# Redesigning a nanobody against a skate lithostathine-like protein

The starting design is a nanobody that sits against a loop region of a lithostathine-1-alpha-like protein from skates (Rajidae), possibly one domain of it. Every structure and effect described here is a computer prediction, with nothing measured.

Target sequence: MPAASYTKDNVFIRAEKTWIEAQNFCRVEHSDLVSIQSLEENALVAQVLQSDMPAWIGLFNRHQSEYSWMWANGDEFIYSNWDNFYPMDYATMSVCVIMLNGRWKDVPCDFKFSFVCYRG

Starting nanobody: EVQLVESGGGLVQAGGSLRLSCAASGRTSSIYKMGWFRQAPGKERTFVARIKWSGNITYYADSVKGRFTISRDNAKNTVYLQMNSLKPEDTAIYYCAALVELSEPDFDDYWGQGTQVTVSS

Modelled complex:
Amino acid sequence: MPAASYTKDNVFIRAEKTWIEAQNFCRVEHSDLVSIQSLEENALVAQVLQSDMPAWIGLFNRHQSEYSWMWANGDEFIYSNWDNFYPMDYATMSVCVIMLNGRWKDVPCDFKFSFVCYRG
Amino acid sequence: EVQLVESGGGLVQAGGSLRLSCAASGRTSSIYKMGWFRQAPGKERTFVARIKWSGNITYYADSVKGRFTISRDNAKNTVYLQMNSLKPEDTAIYYCAALVELSEPDFDDYWGQGTQVTVSS
Repeated sequence: MPAASYTKDNVFIRAEKTWIEAQNFCRVEHSDLVSIQSLEENALVAQVLQSDMPAWIGLFNRHQSEYSWMWANGDEFIYSNWDNFYPMDYATMSVCVIMLNGRWKDVPCDFKFSFVCYRG
Repeated sequence: EVQLVESGGGLVQAGGSLRLSCAASGRTSSIYKMGWFRQAPGKERTFVARIKWSGNITYYADSVKGRFTISRDNAKNTVYLQMNSLKPEDTAIYYCAALVELSEPDFDDYWGQGTQVTVSS
């Protein structure tokens, strides 16, 4: 029998938290903030969100270097869906990533948003 | 609100050059970035180049690096796209866009009407 296809179960959490708080929330449930590896996965995450509601995803950058984009769960950074003009390239500060209307925006990590966890 | 007007498009032979201009007016003090995007017939609009207002930091799509240069006129709210070594695949409508700060972390983008660039072989 062929192995079953794997899909992440994406869970939208309507609770205003900083990125770190959101990550901790997701990790208590034995998961993490969502990782997105393809256009198809991006669409699945966008489906669980309400229109016009920004939500944290698991992407962050702790350093000013543009090479430091990392997924919270450790996945390789190979796909992006940045909104026009993004990333903002904030110098010297840690930034985290929201999804809004299916597109990605980096913002300071201490703003509070709803967020998307995954369950593997 | 910000209004953007592109100019400088036209017909040019492969290997030639064009310079596009984009003049911004209105509430220009809140502009954070400006840039150029393009849309070929039947295709989605794609990024070409952008410039961050503070520090004049530039970024280019791989397909145009070394051939196109974005710059701004500090005395005017105008950006330019110098396009050299043009190829037929550069044929597109070129749109100017501006990213404007509303309130942190909220930004919005404004778009021009576009200017046609046609590169013949």

Numbering runs sequentially along each chain, without an antibody scheme. The binder's K33, F37, R50, A97 and L99 surround target F85, while its Y32, L99 and F107 meet target M88. Binder R50 forms a salt bridge with target D89, framework residues F37 and W111 lie against target N84, and CDR3 extends to target F111. This design is the first running best.

1. Q: Binder R50 touches target F85 and pairs with D89, A97 also meets F85, and E104 rests on target F111. Gain, loss or no change from R50I, A97L and E104P? A: A large predicted loss. The variant has no reliable placement on the target. Removing a salt bridge or crowding F85 could be responsible, but the replacements cannot be judged separately.

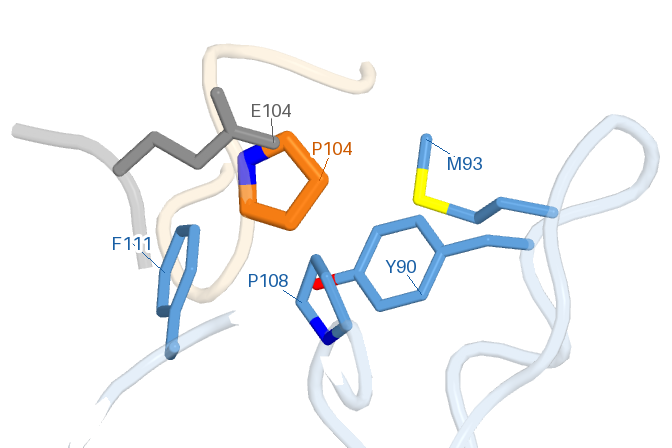
E104P near target Y90, M93, P108 and F111, with the old side chain gray, the new one orange and target residues blue. These views use one predicted model apiece and draw its polar contacts as dashes; the discussion ignores those that don't recur across predictions.

2. Q: Binder R50 contacts target F85 and D89, L99 spans F85 and M88, and F107 leans on M88. Do R50D, L99D and F107Y strengthen predicted binding? A: No, it gets much weaker, and no dependable complex emerges. One new aspartate may repel target D89, while the other puts charge against a hydrophobic patch.

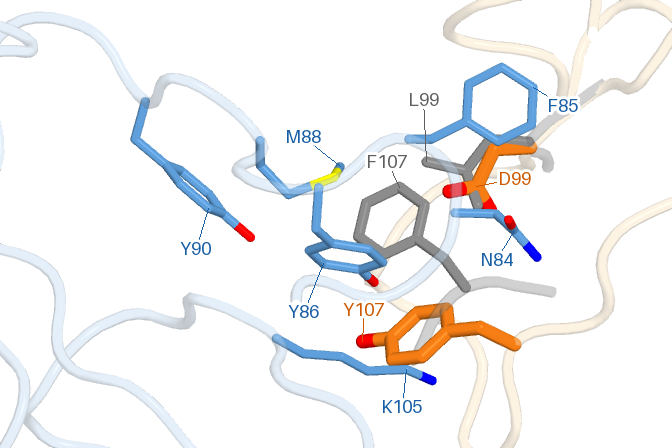
F107Y and L99D near target F85, Y86 and M88, with the variant laid onto the earlier design's pose.

3. Q: The ring of binder F107 lies against target M88. Does F107P leave predicted affinity intact? A: No, it drops sharply, and the binder's position becomes uncertain. This lone replacement removes an aromatic partner for methionine and restricts the CDR3 backbone, and either effect could explain the loss.

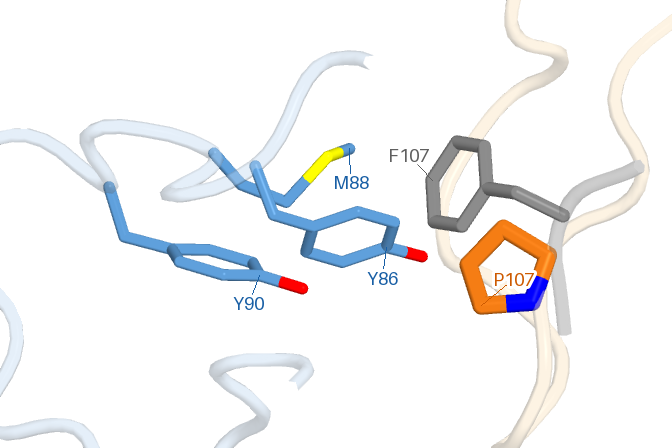
F107P beside target Y86, M88 and Y90.

4. Q: Binder A98 grazes target F85, and L99 contacts both F85 and M88. If A98V and L99Y were made, would binding suffer? A: Yes, it is predicted to suffer badly. No convincing arrangement is found. Both side chains grow, so the base of CDR3 may lack room for one or both.

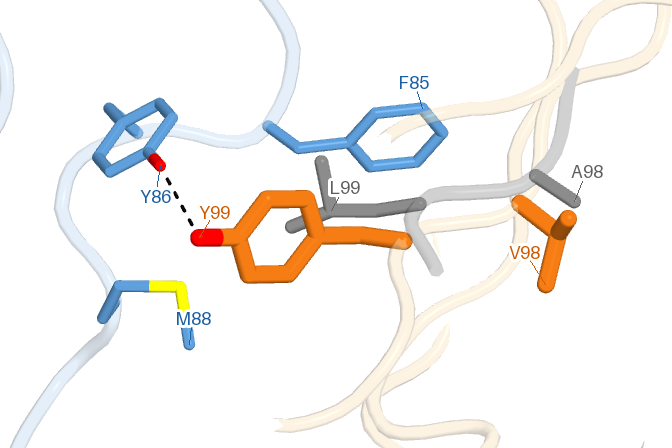
L99Y and A98V near target F85, Y86 and M88.

5. Q: Binder M34 and G35 lie at the fringe of target F85, which A97 touches directly. Would M34P, G35F and A97G be a step backward? A: Yes, predicted binding worsens greatly, with no trustworthy binding position. Proline may distort the binder's strand, and a new ring at 35 may occupy space that F85 needs.

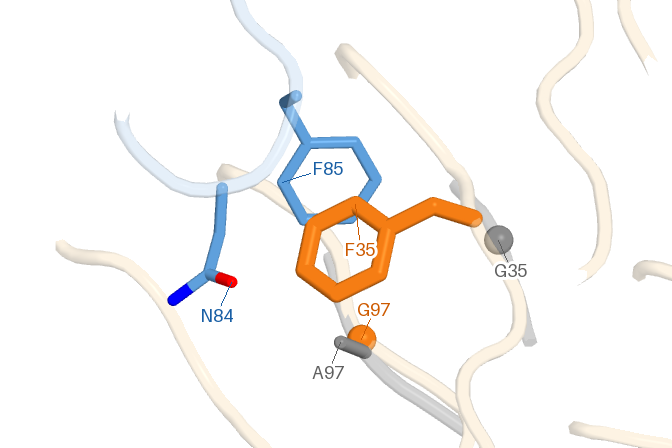
G35F and A97G near target N84 and F85, with the variant laid onto the earlier design's pose.

6. Q: Binder M34 only brushes target F85, and P105 sits on target V107 and F111. Gain, loss or no change from M34D and P105F? A: Essentially no predicted change, so neither is kept. Binder F105 reaches target Y90, M93, P108 and F111, but E104 loses its contact, and D34 stays marginal. The broader hydrophobic contact may be offset by a charge at 34, a position that usually faces the nanobody core.

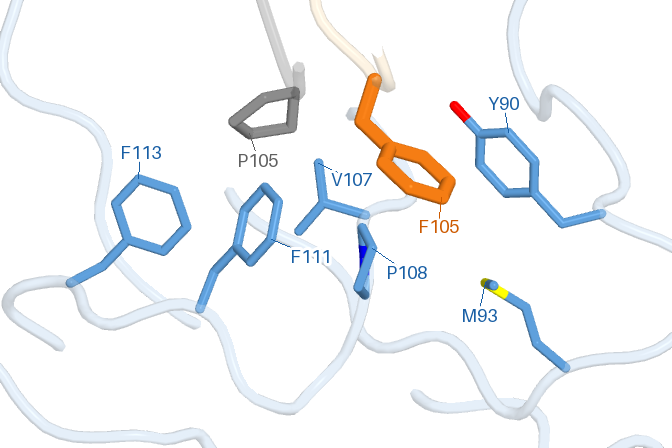
P105F among target Y90, M93, V107, P108 and F111.

7. Q: Binder G35 is just within reach of target F85, and R50 contacts both F85 and D89. Do G35P and R50K strengthen predicted binding? A: No, it gets far weaker, and the model cannot settle on a complex. Lysine keeps the charge but lacks arginine's flat hydrogen-bonding group, while proline may disrupt the strand. Either could be at fault.

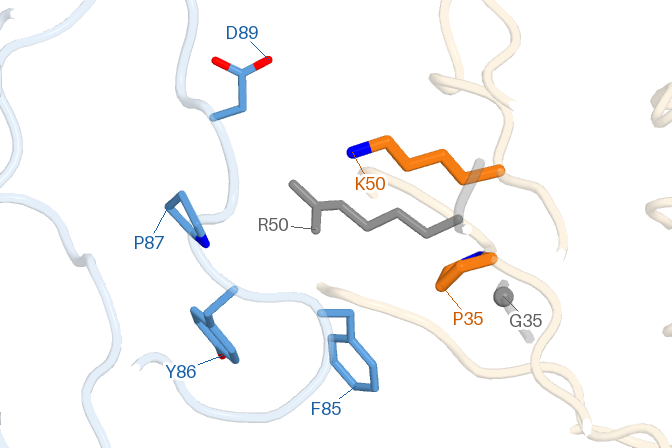
R50K and G35P near target F85, P87 and D89.

8. Q: Binder K33 touches target F85 and hydrogen-bonds to the backbone of F85 and P87, while A98 skims F85. Do K33R and A98E leave predicted affinity intact? A: No, it falls steeply, and the docking is unreliable. Glutamate may be hard to accommodate at the base of CDR3, though arginine's role is unresolved.

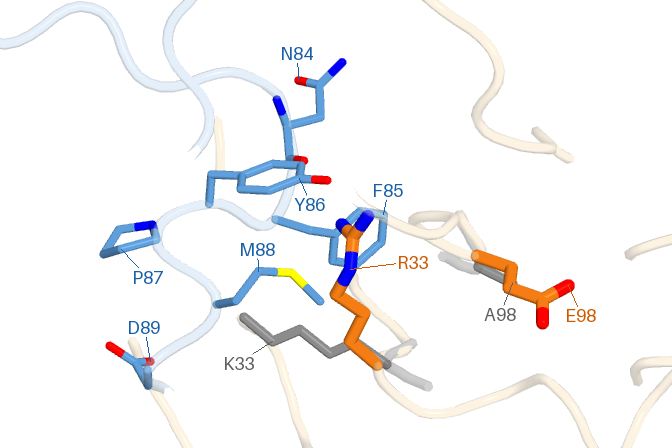
K33R and A98E near target F85, P87 and M88, with the variant laid onto the earlier design's pose.

9. Q: Binder K33 bonds to the target backbone at F85 and P87, E104 touches target F111, and P105 meets target V107 and F111. If K33Y, E104P and P105F were made, would binding suffer? A: No, it is predicted to improve, and this variant becomes the running best. Binder Y33 lies against target F85, M88 and D89, hydrogen-bonding to both the side chain and backbone of D89. Binder F105 covers target Y90, M93, P108 and F111, while P104 hardly reaches F111. The binder's Y32 also gains a hydrogen bond to D89, K52 a salt bridge to it, and R50 a bond to the F85 backbone. This network plausibly helps, although no single replacement can claim the gain.

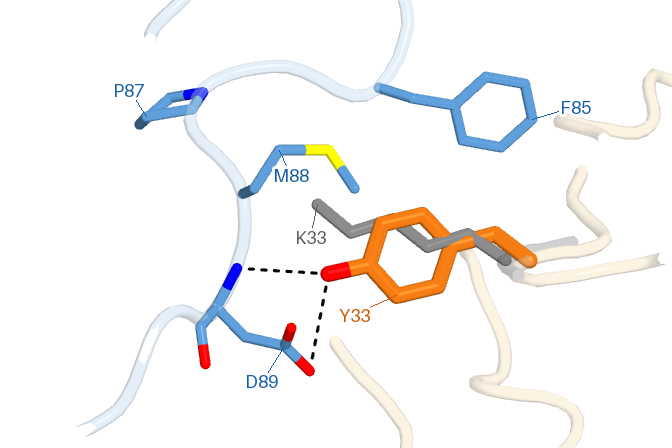
K33Y beside target F85, P87, M88 and D89.

10. Q: Binder G35, which has no side chain, makes only glancing contact with target F85. Would G35L be a step backward? A: Yes, predicted binding worsens drastically, leaving no credible placement. With the phenylalanine and proline variants, this suggests that glycine's value is the space it leaves for F85.

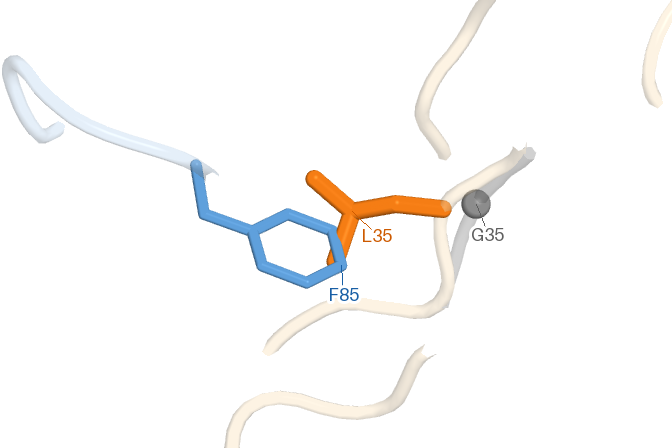
G35L beside target F85, with the variant laid onto the earlier design's pose.

11. Q: Binder Y59, in CDR2, has no consistent contact with the target. Gain, loss or no change from Y59K? A: A predicted gain, and the running best now includes it. K59 makes no lasting contact either, though binder D109 gains a hydrogen bond to target N84. Added positive charge may suit the nearby target D89, but the contacts do not directly explain the result.

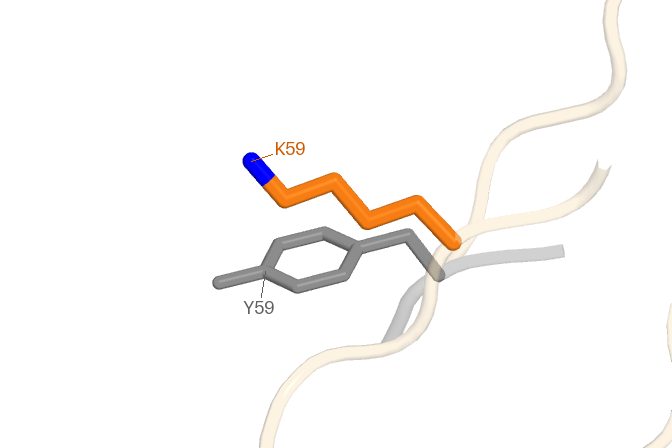
Y59K, with no target residue close enough to be drawn.

12. Q: Binder Y33 touches target F85 and M88 and hydrogen-bonds to D89, while A97 adjoins F85. Do Y33M and A97E strengthen predicted binding? A: No, it gets much weaker, and the complex is poorly defined. Methionine cannot reproduce the hydroxyl's bonds, and glutamate brings bulk and charge next to F85, so both are plausible causes.

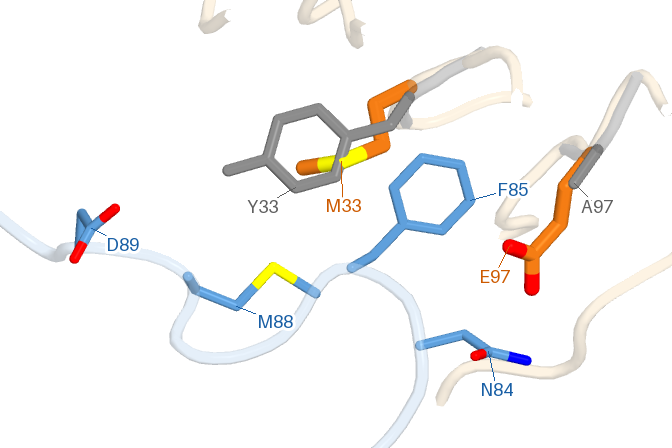
Y33M and A97E near target N84, F85, M88 and D89.

13. Q: Binder Y33 bonds to target D89, P104 brushes target F111, and F107 rests on target M88. Do Y33F, P104A and F107S leave predicted affinity intact? A: No, it drops a long way. Binder F33 keeps F85 and M88 but loses D89, as do Y32 and K52. Binder S107 leaves M88 and only grazes target Y86 and K105. There are additions: binder A104 meets F111, R50 and K59 pair with D89, and the F105 backbone bonds to target K105. These apparently cannot make up for the missing hydroxyl, the missing ring, or both.

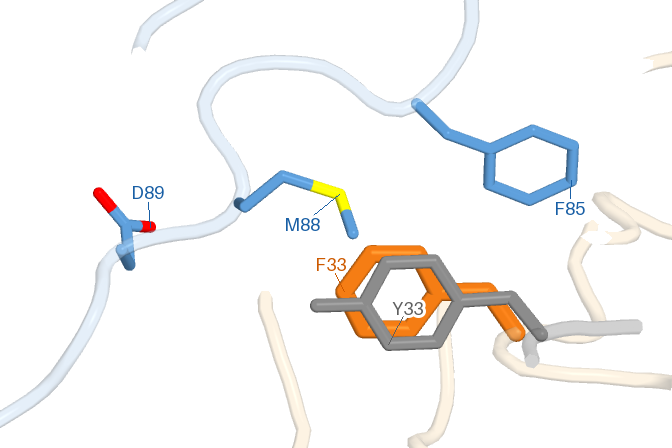
Y33F beside target F85, M88 and D89.

14. Q: Binder Y33 bonds to target D89, R50 bonds to the backbone of target F85 and P87, and A98 lightly contacts F85. If Y33F, R50Y and A98P were made, would binding suffer? A: Yes, severely in the prediction, which yields no reliable arrangement. Hydrogen bonds are probably lost at both 33 and 50, and proline may distort the start of CDR3.

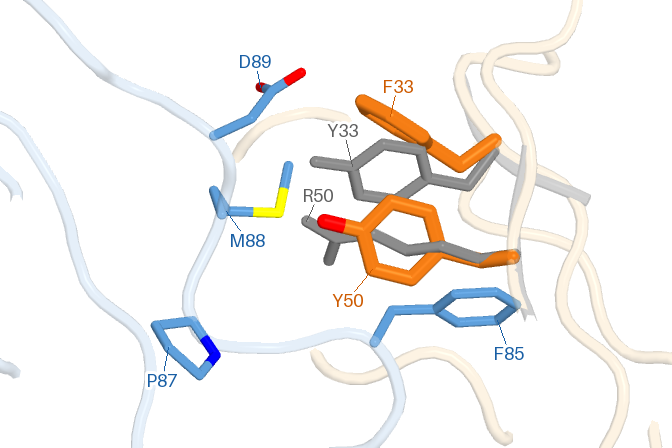
R50Y and Y33F near target F85, P87, M88 and D89, with the variant laid onto the earlier design's pose.

15. Q: Binder Y32 and Y33 each touch target M88 and hydrogen-bond to D89. Would Y32R and Y33H be a step backward? A: Yes, predicted binding worsens greatly. Binder R32 makes no stable contact, and H33 retains only F85 and M88. Binder K52 also lets go of D89, and D109 loses its bond to target N84. D89 seems to need precisely placed donors, which a nearby positive charge does not guarantee.

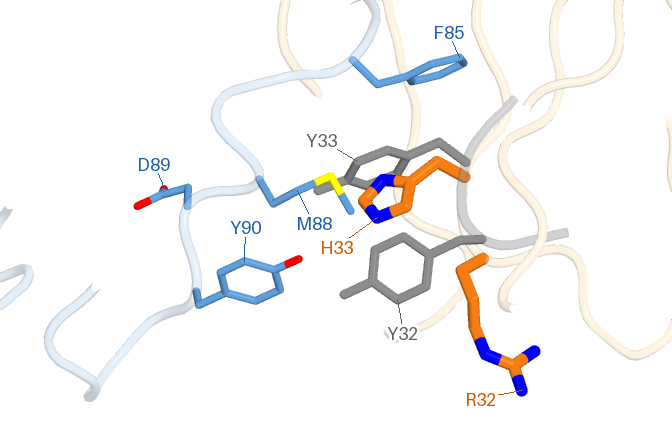
Y33H and Y32R near target F85, M88, D89 and Y90.

16. Q: Binder K52 forms a salt bridge with target D89, while S54 has no persistent contact. Gain, loss or no change from K52R and S54R? A: A predicted gain, and both join the running best. Binder R52 keeps the salt bridge, I57 now touches D89, and R54 finds no regular partner. Arginine may engage the carboxylate better, or the extra positive charge may help. This variant cannot distinguish the two.

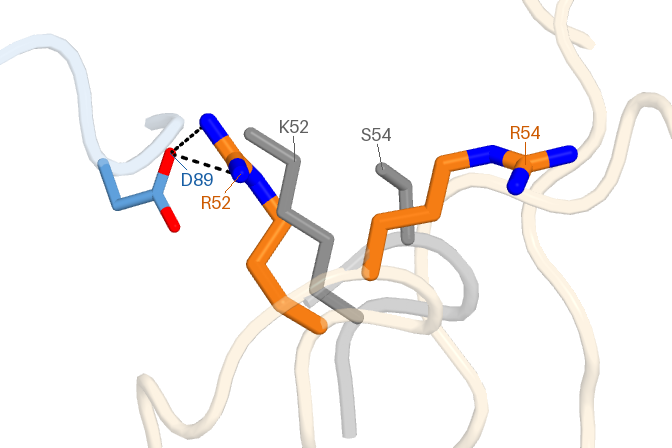
K52R and S54R near target D89.

17. Q: Binder F105 covers target Y90, M93, P108 and F111, and F107 meets target M88. Do F105L and F107W strengthen predicted binding? A: No, it gets far weaker. Binder L105 reaches only F111, while W107 still contacts M88. Reduced coverage of the hydrophobic patch is a likely cause, though tryptophan's bulk could also matter.

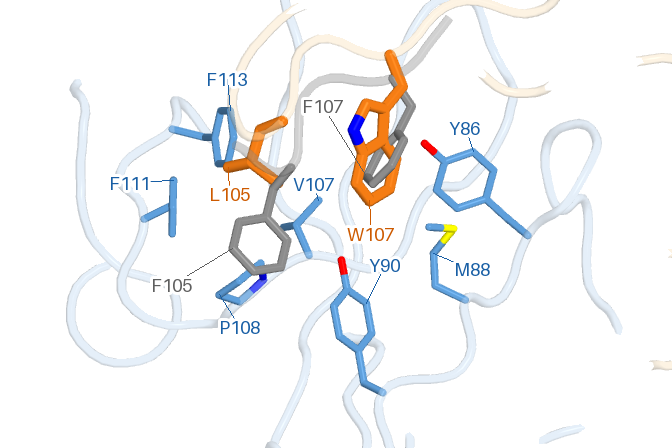
F105L and F107W near target M88, Y90, P108 and F111.

18. Q: Binder R52 pairs with target D89, and K59 now just reaches target P87. Do R52E and K59Y leave predicted affinity intact? A: No, it drops heavily. Neither new residue holds a contact, and binder Y32 and Y33 lose their hydrogen bonds to D89. Glutamate probably repels that aspartate, but the return to Y59 also undoes an earlier gain.

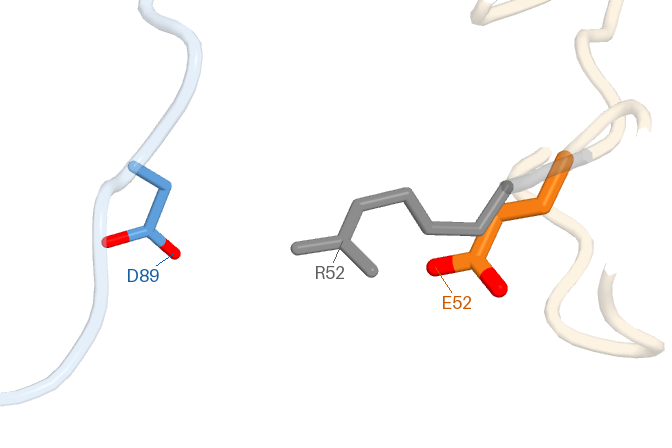
R52E near target D89.

The best design overall is variant 16, which carries K33Y, K52R, S54R, Y59K, E104P and P105F. It is predicted to bind far better than the start, with a confidently modelled interface.

Final nanobody: EVQLVESGGGLVQAGGSLRLSCAASGRTSSIYYMGWFRQAPGKERTFVARIRWRGNITKYADSVKGRFTISRDNAKNTVYLQMNSLKPEDTAIYYCAALVELSPFDFDDYWGQGTQVTVSS

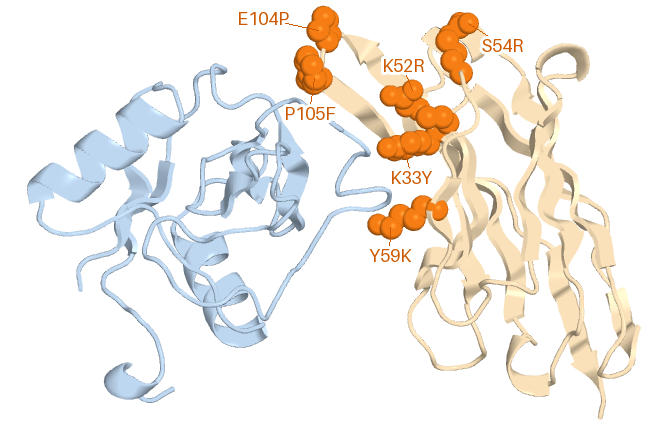
The whole final complex, with the target pale blue, the binder pale orange and side chains that differ from the start as orange spheres.

Around target F85, the predictions favor a close-fitting pocket: binder Y33, F37, R50 and L99 as walls, small A97, and glycine at 35 to leave room. R50 also bonds to the target backbone, and every variant replacing it fares much worse, though always alongside other replacements.

At target D89, they favor hydrogen-bond donors and positive charge, with tyrosines at binder 32 and 33, arginine at 52 and I57 alongside. Lysine at 59 helps with little direct contact. Target M88 is best served by the same tyrosines plus binder L99 and F107, while phenylalanine at binder 105 spans target Y90, M93, P108 and F111. Binder F37, D109 and W111 hold target N84.

The predictions argue most directly against leucine at binder 35 and proline at 107. Combined replacements also warn against acidic residues facing target D89, bulk or charge around F85, losing the hydroxyl at binder 33, and shrinking the side chain at binder 105.